Student: The target is a toxin from Acetobacteraceae, possibly a single domain of it: MPSYTLSGEADSDVQAIIALSIRNWGWARAERYILDLHTAFETLGTYPDMGADIGDLRTGYFRFVHDSHAVLYRKTGEGIFIVRVLHQRQEPKHYL

The starting minibinder is: FDPKLFPPAFARIRYRGVKEGFRLLAEKNGIDVSEDELDDMANEGMASLYRMKAERVRRAAAQ

The predicted pose of the binder on its target:
């Protein structure tokens, strides 16, 4: 059972990350990154406290950086709800 | 592989991202590809993703 769910916007974010990874790095490197990102989501759902509390920007929100991307999420009773997945240099306040 | 019958864990959204990635890669290299060729590439890519995920799960269970 997955310990995380994605918002509609986060689904679109992930789709774009996949496409750009393949474009920029080719399939072999992109494939590994896609799987690692998915694993990071699963791990984060199991250990929701791994991310930084960004409640000063939006109450109840957390941020976890995996390699080049930041996962913005809320905790749930069963895991996490991923709101956005941004490049780590993007400012969260513009996407919340 | 039929993208409409893919399991939810690597759902249609991931298929679309993979297909678009191959389209963009072809465009970057100045290569024309048909929609059928893109679907073939995406199906092969999704099959590889599922095989690698299954392998990682097996390794984790064996440890």
């Amino acid at each position: 059972m997955p310990s995380y769910t994605l918002s509609g916007e986060a689904d679109s974010d992930v789709q774009a990350i996949i496409a750009l990874s393949i474009r920029n790095w080719g399939w072999a490197r992109a494939e590994r990154y896609i799987l690692d990102l998915h694993t990071a989501f699963e791990t984060l759902g199991t250990y929701p406290d791994m991310g930084a509390d960004i409640g000063d920007l939006r109450t109840g929100y957390f941020r976890f950086v995996h390699d080049s991307h930041a996962v913005l999420y809320r905790k749930t009773g069963e895991g996490i709800f991923i709101v956005r997945v941004l490049h780590q240099r993007q400012e969260p306040k513009h996407y919340l | 592989f039929d993208p409409k019958l893919f399991p939810p864990a690597f759902a249609r959204i991931r298929y679309r991202g993979v297909k678009e990635g191959f389209r963009l890669l072809a465009e970057k290299n100045g290569i024309d590809v048909s929609e059928d060729e893109l679907d073939d590439m995406a199906n092969e890519g999704m099959a590889s993703l599922y095989r690698m995920k299954a392998e990682r799960v097996r390794r984790a269970a064996a440890q």

Tutor: All structures and outcomes here are computed predictions, not laboratory measurements.

Student: What happens with glutamate in place of binder Ala9 and glutamine in place of Arg14?

Tutor: Ala9 has no steady partner, while Arg14 rests against target Ile18. Computed binding goes up sharply, making this design the current lead. Gln14 meets target Ile34, binder Phe10 gains target Phe41, and Glu9 makes no lasting contact. An uncharged residue at 14 probably suits this hydrophobic patch, though neither substitution is isolated.

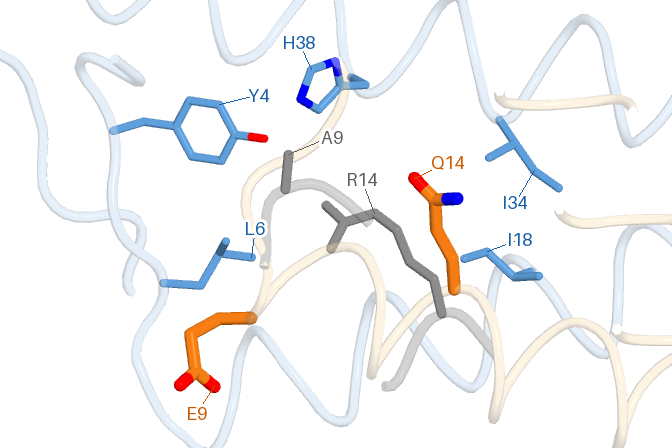
Glutamine in place of Arg14 and glutamate in place of Ala9, old side chains gray and new orange, with target Leu6, Ile18 and Ile34 in blue. In every panel, a dashed line is a polar contact in that particular model; the text follows the consensus of the predictions, so the two can differ.

Student: And phenylalanine in place of Pro7, valine in place of both Gly21 and Phe22, and aspartate in place of Leu49?

Tutor: Pro7 touches target His38, Gly21 grazes target Ala19, Ile22 and Arg23, and Phe22 and Leu49 share target Trp27. Predicted affinity decreases greatly, and no reliable pose emerges. Putting a charge where leucine covers hydrophobic surface is one plausible cause.

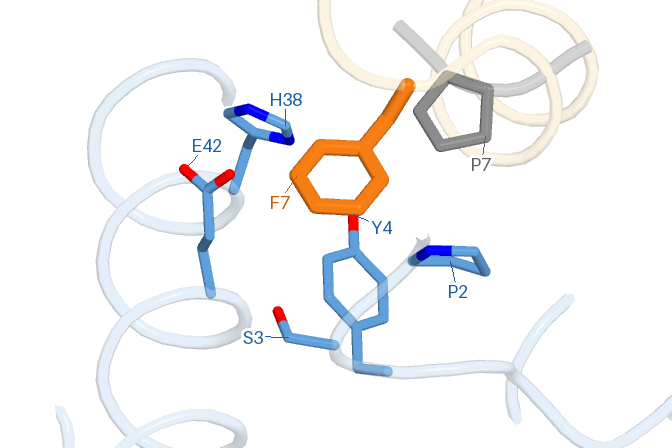
Phenylalanine in place of Pro7, with target Tyr4 and His38.

Student: What about glutamate in place of Pro7, tyrosine in place of Arg16, leucine in place of Phe22 and arginine in place of Gly45?

Tutor: On the target, Pro7 meets His38, Arg16 meets Gln15, Phe22 covers Ile22 and Trp27, and Gly45 just reaches Trp27. This is a far poorer predicted binder, with no dependable placement. Arginine may not fit where glycine sits, but any of the four could contribute.

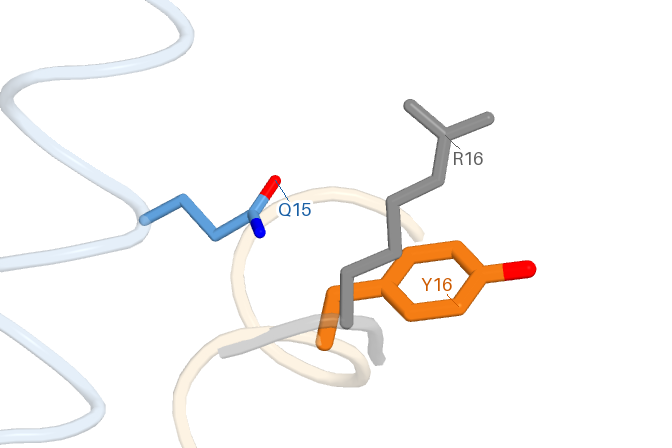
Tyrosine in place of Arg16, overlaid on the earlier pose beside target Gln15.

Student: Suppose we have serine in place of Phe10, tyrosine in place of Arg16, threonine in place of Gly17 and isoleucine in place of Phe22?

Tutor: Phe10 lies against target His38 and Phe41, Arg16 and Gly17 near target Gln15, and Phe22 against target Ile22 and Trp27. Computed binding goes down steeply, leaving the pose uncertain. Removing two aromatic rings from the first helix probably costs important packing.

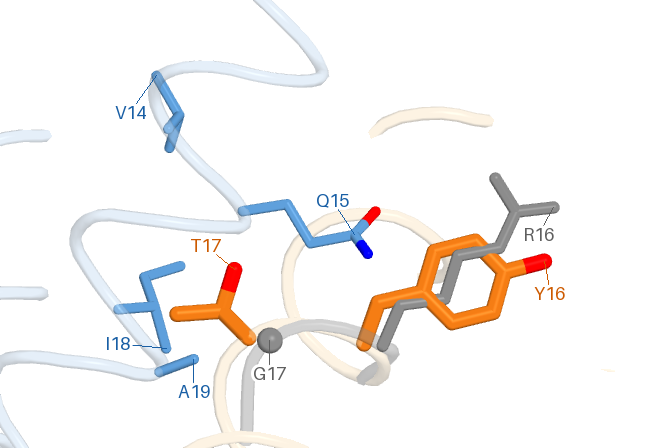
Threonine in place of Gly17 and tyrosine in place of Arg16, overlaid on the earlier pose near target Gln15 and Ile18.

Student: How about tyrosine in place of Ile13 and phenylalanine in place of Leu24?

Tutor: Ile13 contacts target Asp11, Val14 and Gln15, and Leu24 target Arg23. The pair is predicted to be strongly deleterious. Tyr13 adds target Leu6 and His38, and Phe24 adds target Ala19, but binder Phe10 loses target Phe41. The bulky tyrosine may displace its neighbor.

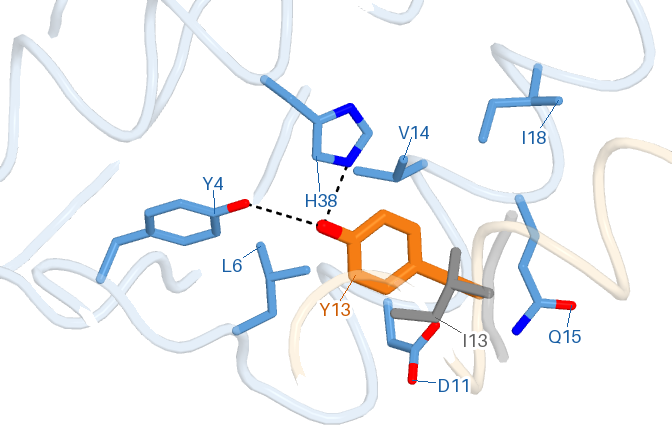
Tyrosine in place of Ile13, with target Leu6, Asp11, Val14 and His38.

Student: What of methionine in place of Ile13, phenylalanine in place of Leu25, isoleucine in place of Leu49 and glutamate in place of Lys53?

Tutor: On the target, Ile13 sits by Val14, Leu25 touches Arg23, Leu49 spans Trp27, Glu31, Ile34 and Leu35, and Lys53 forms a salt bridge with Glu42. Predicted affinity decreases markedly. Met13 and Phe25 keep the old partners, but Ile49 loses target Glu31 and Leu35, and Glu53 faces target Glu42. Charge repulsion and thinner packing along the second helix are likely causes.

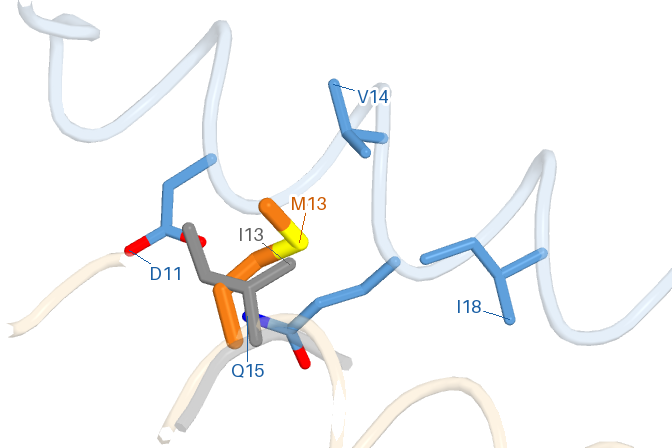
Methionine in place of Ile13, with target Asp11, Val14 and Gln15.

Student: And leucine in place of Gly17 with isoleucine in place of Leu49?

Tutor: Gly17 skims target Gln15, Ile18, Ala19 and Ile22, while Leu49 covers the patch around target Ile34. The design is a much poorer predicted binder and cannot be placed reliably. Glycine may let the helices approach more closely than leucine allows, although Ile49 could share the blame.

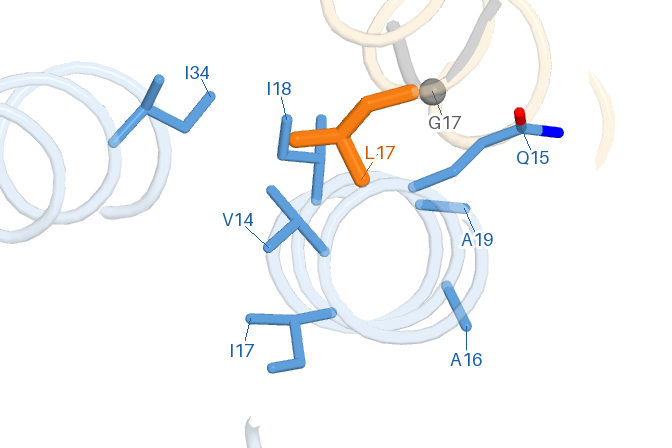
Leucine in place of Gly17, overlaid on the earlier pose by target Gln15, Ile18 and Ala19.

Student: What follows from leucine in place of Phe6 and glutamate in place of Arg56?

Tutor: Phe6, in a loop, touches target Leu35 and His38; Arg56 touches target Leu35 and pairs with target Asp36. Computed binding goes down a long way. Leu6 has no steady contact, and Glu56 only brushes Leu35. The lost aromatic packing may matter, but this design cannot separate it from the lost salt bridge.

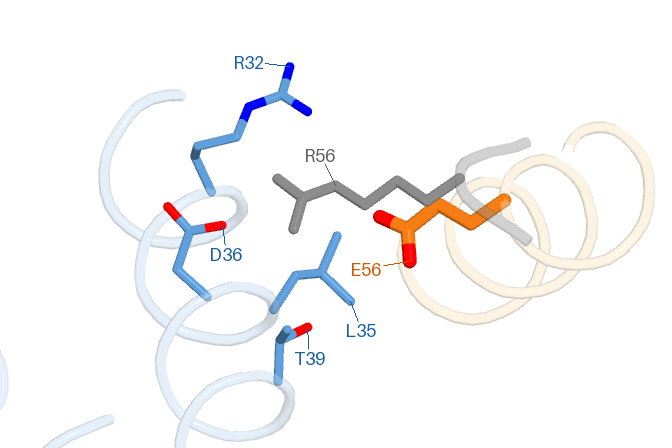
Glutamate in place of Arg56, with target Leu35 and Asp36.

Student: How about methionine in place of Gln14, aspartate in place of Asn29, serine in place of Met52 and arginine in place of Lys53?

Tutor: On the target, Gln14 touches Ile34, Met52 touches Glu31 and Leu35, and Lys53 pairs with Glu42; Asn29 has no steady partner. Predicted affinity increases, and all four carry forward into the current lead. Met14 keeps target Ile34, Ser52 hydrogen bonds to target Glu31, and Arg53 keeps the salt bridge while hydrogen bonding to target His38. Binder Pro7 and Glu9 also gain target Tyr4 and Leu6, respectively. Methionine's hydrophobicity may help, but no single substitution can take the credit.

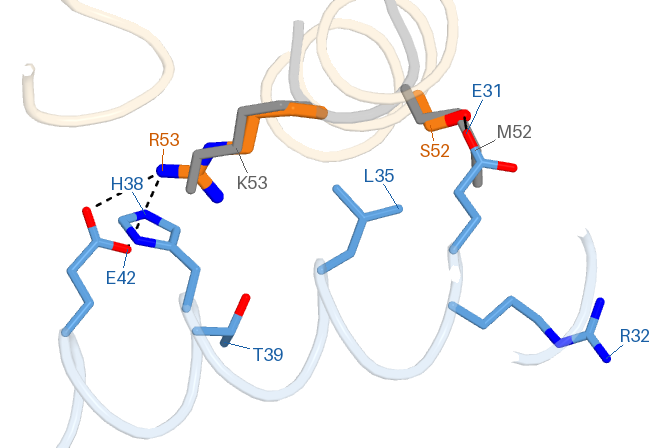
Arginine in place of Lys53 and serine in place of Met52, with target Glu31, His38 and Glu42.

Student: What about alanine in place of Glu9 and phenylalanine in place of Tyr15?

Tutor: Glu9 hydrogen bonds to the backbone of target Leu6, close to target Asp11; Tyr15 has no stable contact. The pair is predicted to be neutral, so the current lead stays. Neither new residue engages the target. Relief from Asp11's like charge may offset the lost bond.

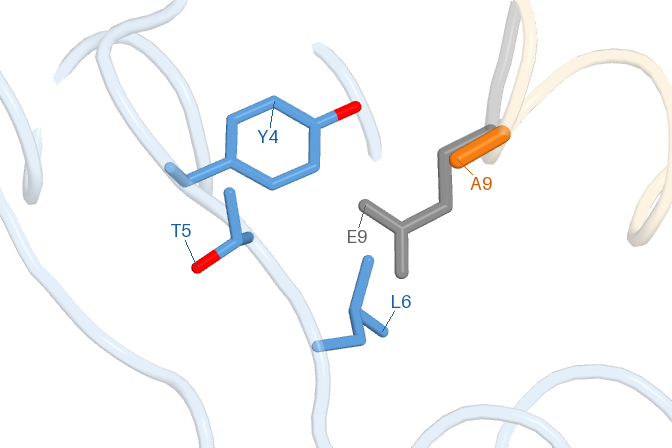
Alanine in place of Glu9, with target Tyr4, Thr5 and Leu6.

Student: And glutamine in place of Glu20 with glutamate in place of Leu24?

Tutor: Both original residues touch target Ala19, and Leu24 also meets target Arg23. Computed binding is essentially unchanged. Gln20 keeps Ala19 and Glu24 keeps only Arg23, suggesting these positions tolerate polar side chains.

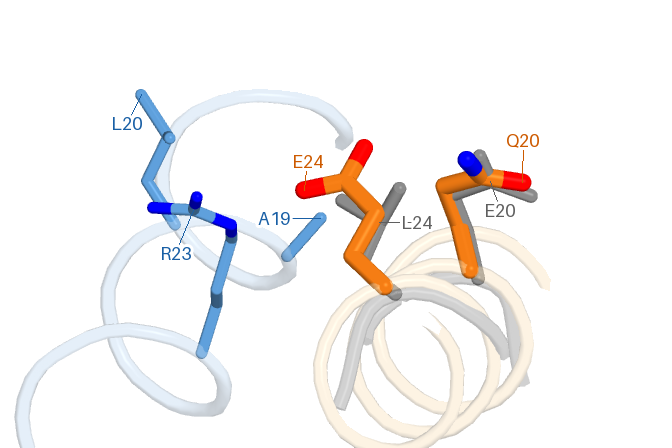
Glutamate in place of Leu24 and glutamine in place of Glu20, with target Ala19 and Arg23.

Student: What happens with phenylalanine in place of Pro7, aspartate in place of Val18, tryptophan in place of Leu24 and asparagine in place of Arg56?

Tutor: On the target, Pro7 meets Pro2, Tyr4 and His38; Val18 meets Ile22 and Trp27; Leu24 meets Ala19 and Arg23; and Arg56 meets Leu35 and Asp36. Predicted affinity decreases sharply, with no trustworthy pose. Burying aspartate against hydrophobic residues is a likely cost, as is replacing the rigid proline.

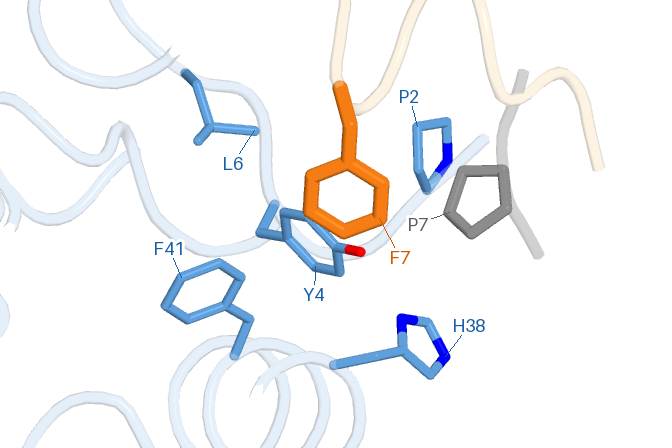
Phenylalanine in place of Pro7, overlaid on the earlier pose near target Pro2, Tyr4 and His38.

Student: And phenylalanine in place of Leu25 with glutamate in place of Arg56?

Tutor: Leu25 leans on target Arg23, and Arg56 bridges to target Asp36. This is an about equally good predicted binder. Phe25 keeps Arg23, Glu56 touches target Leu35 despite nearby Asp36, and binder Arg16 gains a salt bridge with target Asp11. The bridge at 56 thus looks dispensable, which points toward Phe6 in the earlier design that replaces both Phe6 and Arg56.

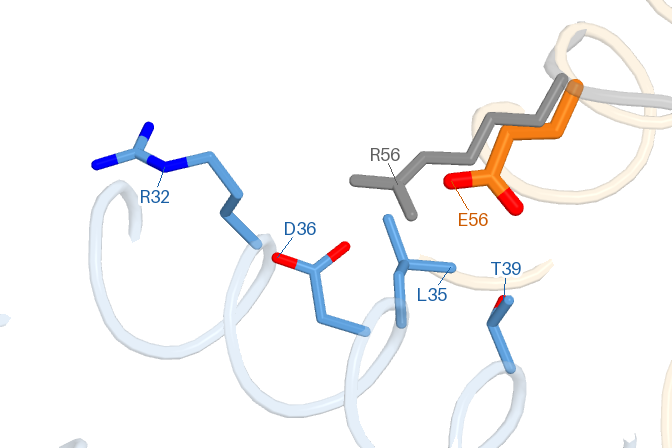
Glutamate in place of Arg56, with target Arg32, Leu35 and Asp36.

Student: What of glutamine in place of Glu9 and arginine in place of Met14?

Tutor: Glu9 contacts target Leu6, and Met14 target Ile34. Computed binding goes down heavily. Gln9 disengages, Arg14 meets target Ile18 instead, and binder Phe6 and Pro7 lose contacts. Since position 9 tolerates alanine, arginine on this hydrophobic patch is the likelier cause.

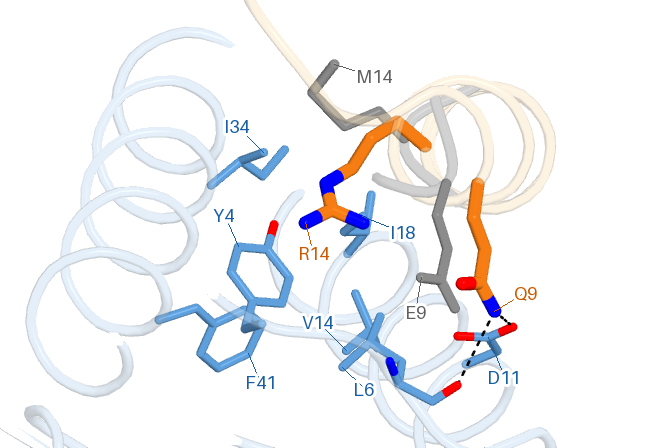
Arginine in place of Met14 and glutamine in place of Glu9, with target Leu6, Ile18 and Ile34.

Student: How about serine in place of both Glu9 and Phe10, tyrosine in place of Leu25 and valine in place of Arg53?

Tutor: On the target, Glu9 meets Leu6; Phe10 nestles among Tyr4, Ile34, His38 and Phe41; Leu25 meets Arg23; and Arg53 bonds to His38 and Glu42. Together these are predicted to be highly deleterious. Tyr25 adds target Gly26, but the serines and valine hardly reach the target. Emptying Phe10's site and losing Arg53's bonds probably both count.

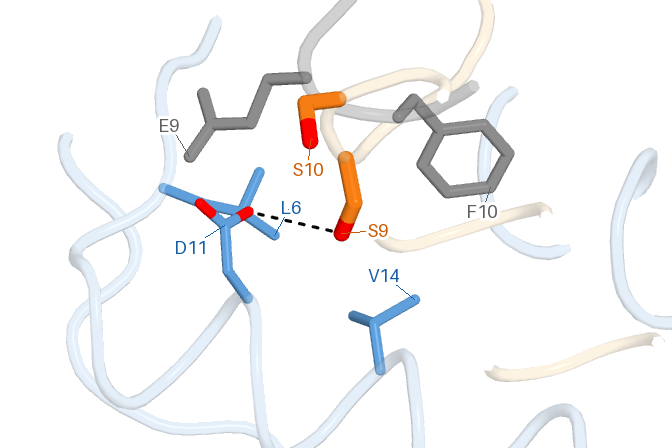
Serine in place of Phe10 and Glu9, with the old binder overlaid on the new pose near target Leu6, Asp11 and Val14.

Student: And methionine in place of Phe10 with tyrosine in place of Ile13?

Tutor: Phe10 fills that same site, and Ile13 touches target Leu6, Asp11, Val14 and Gln15. The result is a poorer predicted binder. Met10 reaches only target Val14, Tyr13 only target Asp11, and binder Met14 loses target Ile34. Shape seems to matter here as well as hydrophobicity.

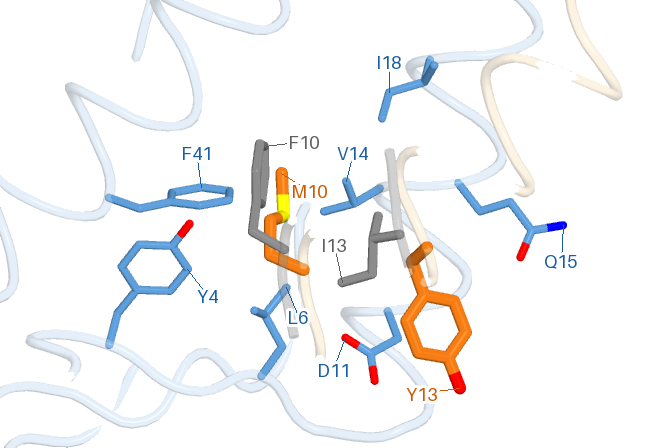
Methionine in place of Phe10 and tyrosine in place of Ile13, with target Asp11, Val14 and Phe41.

Student: Suppose we have methionine in place of Gly17, glutamine in place of Lys28, tyrosine in place of Arg53 and tryptophan in place of Arg56?

Tutor: Gly17 lies close to target Ile18 and Ala19, Lys28 hydrogen bonds to target Arg23's backbone, and the arginines pair with target Glu42 and Asp36. Predicted affinity decreases greatly, and the pose is unresolved. Crowding at 17 is again plausible, alongside the lost polar bonds.

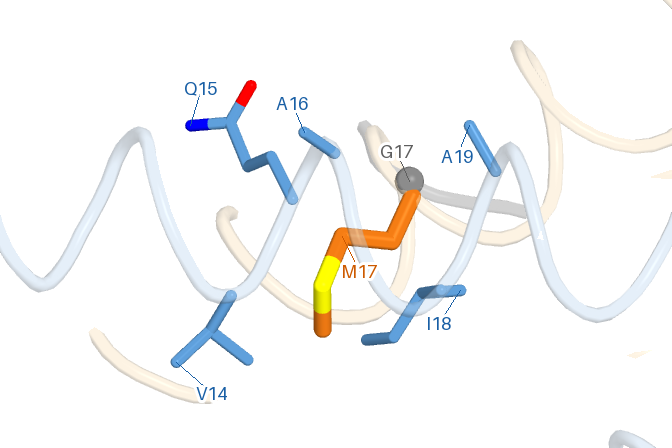
Methionine in place of Gly17, overlaid on the earlier pose by target Gln15, Ile18 and Ala19.

Student: What about alanine in place of Glu9, isoleucine in place of Val18, methionine in place of Ser52 and lysine in place of Arg53?

Tutor: On the target, Glu9 meets Leu6, Val18 meets Ile22 and Trp27, Ser52 bonds to Glu31, and Arg53 to His38 and Glu42. Computed binding holds about level. Ala9 loses contact, Ile18 and Met52 keep the same partners, and Lys53 retains the salt bridge. The hydrogen bonds at 52 and 53 appear optional, hinting that Met14 contributes to the earlier gain.

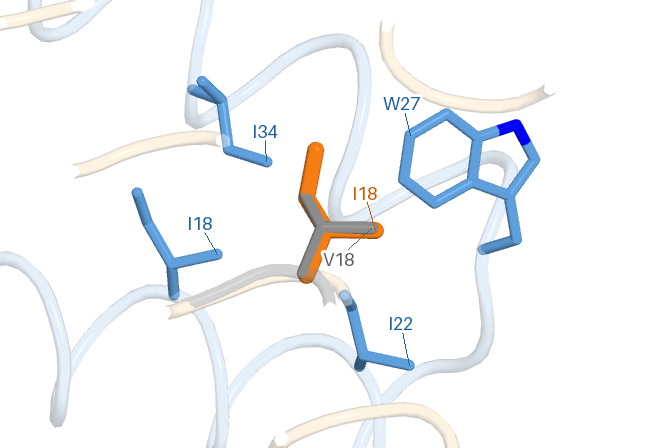
Isoleucine in place of binder Val18, with target Ile22 and Trp27.

Student: And serine in place of Glu9 with isoleucine in place of Val18?

Tutor: Glu9 bonds to target Leu6, and Val18 sits against target Ile22 and Trp27. These are predicted to be neutral, leaving the current lead in place. Ser9 has no steady partner, while binder Ile18 preserves valine's contacts, so there seems to be room for one more carbon.

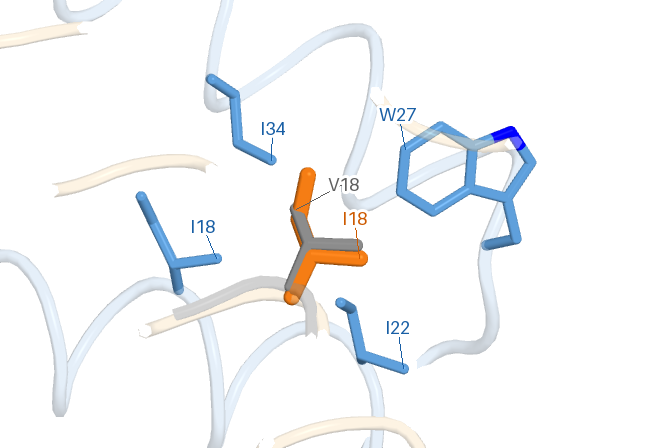
Isoleucine in place of binder Val18, among target Ile18, Ile22, Trp27 and Ile34.

Student: Which design comes out best overall?

Tutor: The current lead, a far better predicted binder than the start, carries Glu9, Met14, Asp29, Ser52 and Arg53: FDPKLFPPEFARIMYRGVKEGFRLLAEKDGIDVSEDELDDMANEGMASLYRSRAERVRRAAAQ

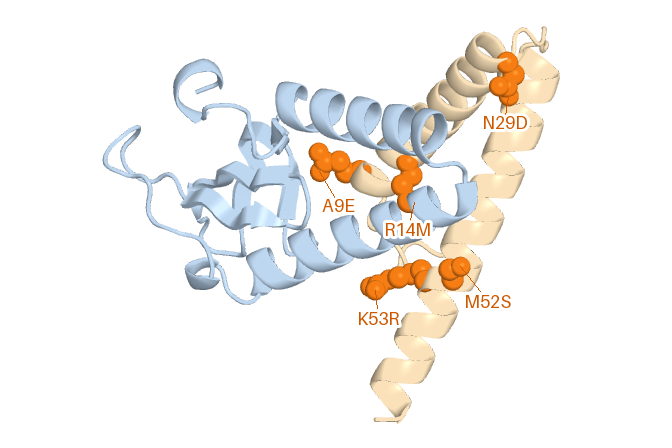
The final complex, target pale blue and binder pale orange, with side chains that differ from the start as orange spheres.

Student: So what does this target want from a binder?

Tutor: Substitutions come in groups here, so individual roles are inferred. The predictions favor Phe6, Pro7 and Phe10 around target His38, isoleucine at 13 against target Val14, and an uncharged residue such as methionine at 14 against target Ile34. They favor glycine at 17, hydrophobic residues at 18, 22 and 49 around target Trp27, and lysine or arginine at 53 facing target Glu42. Binder positions 9, 15, 20, 24, 25, 52 and 56 accept some variation. The predictions disfavor smaller residues at 6 and 10, tyrosine at 13, arginine at 14, bulk at 17, and negative charge at 18, 49 or 53.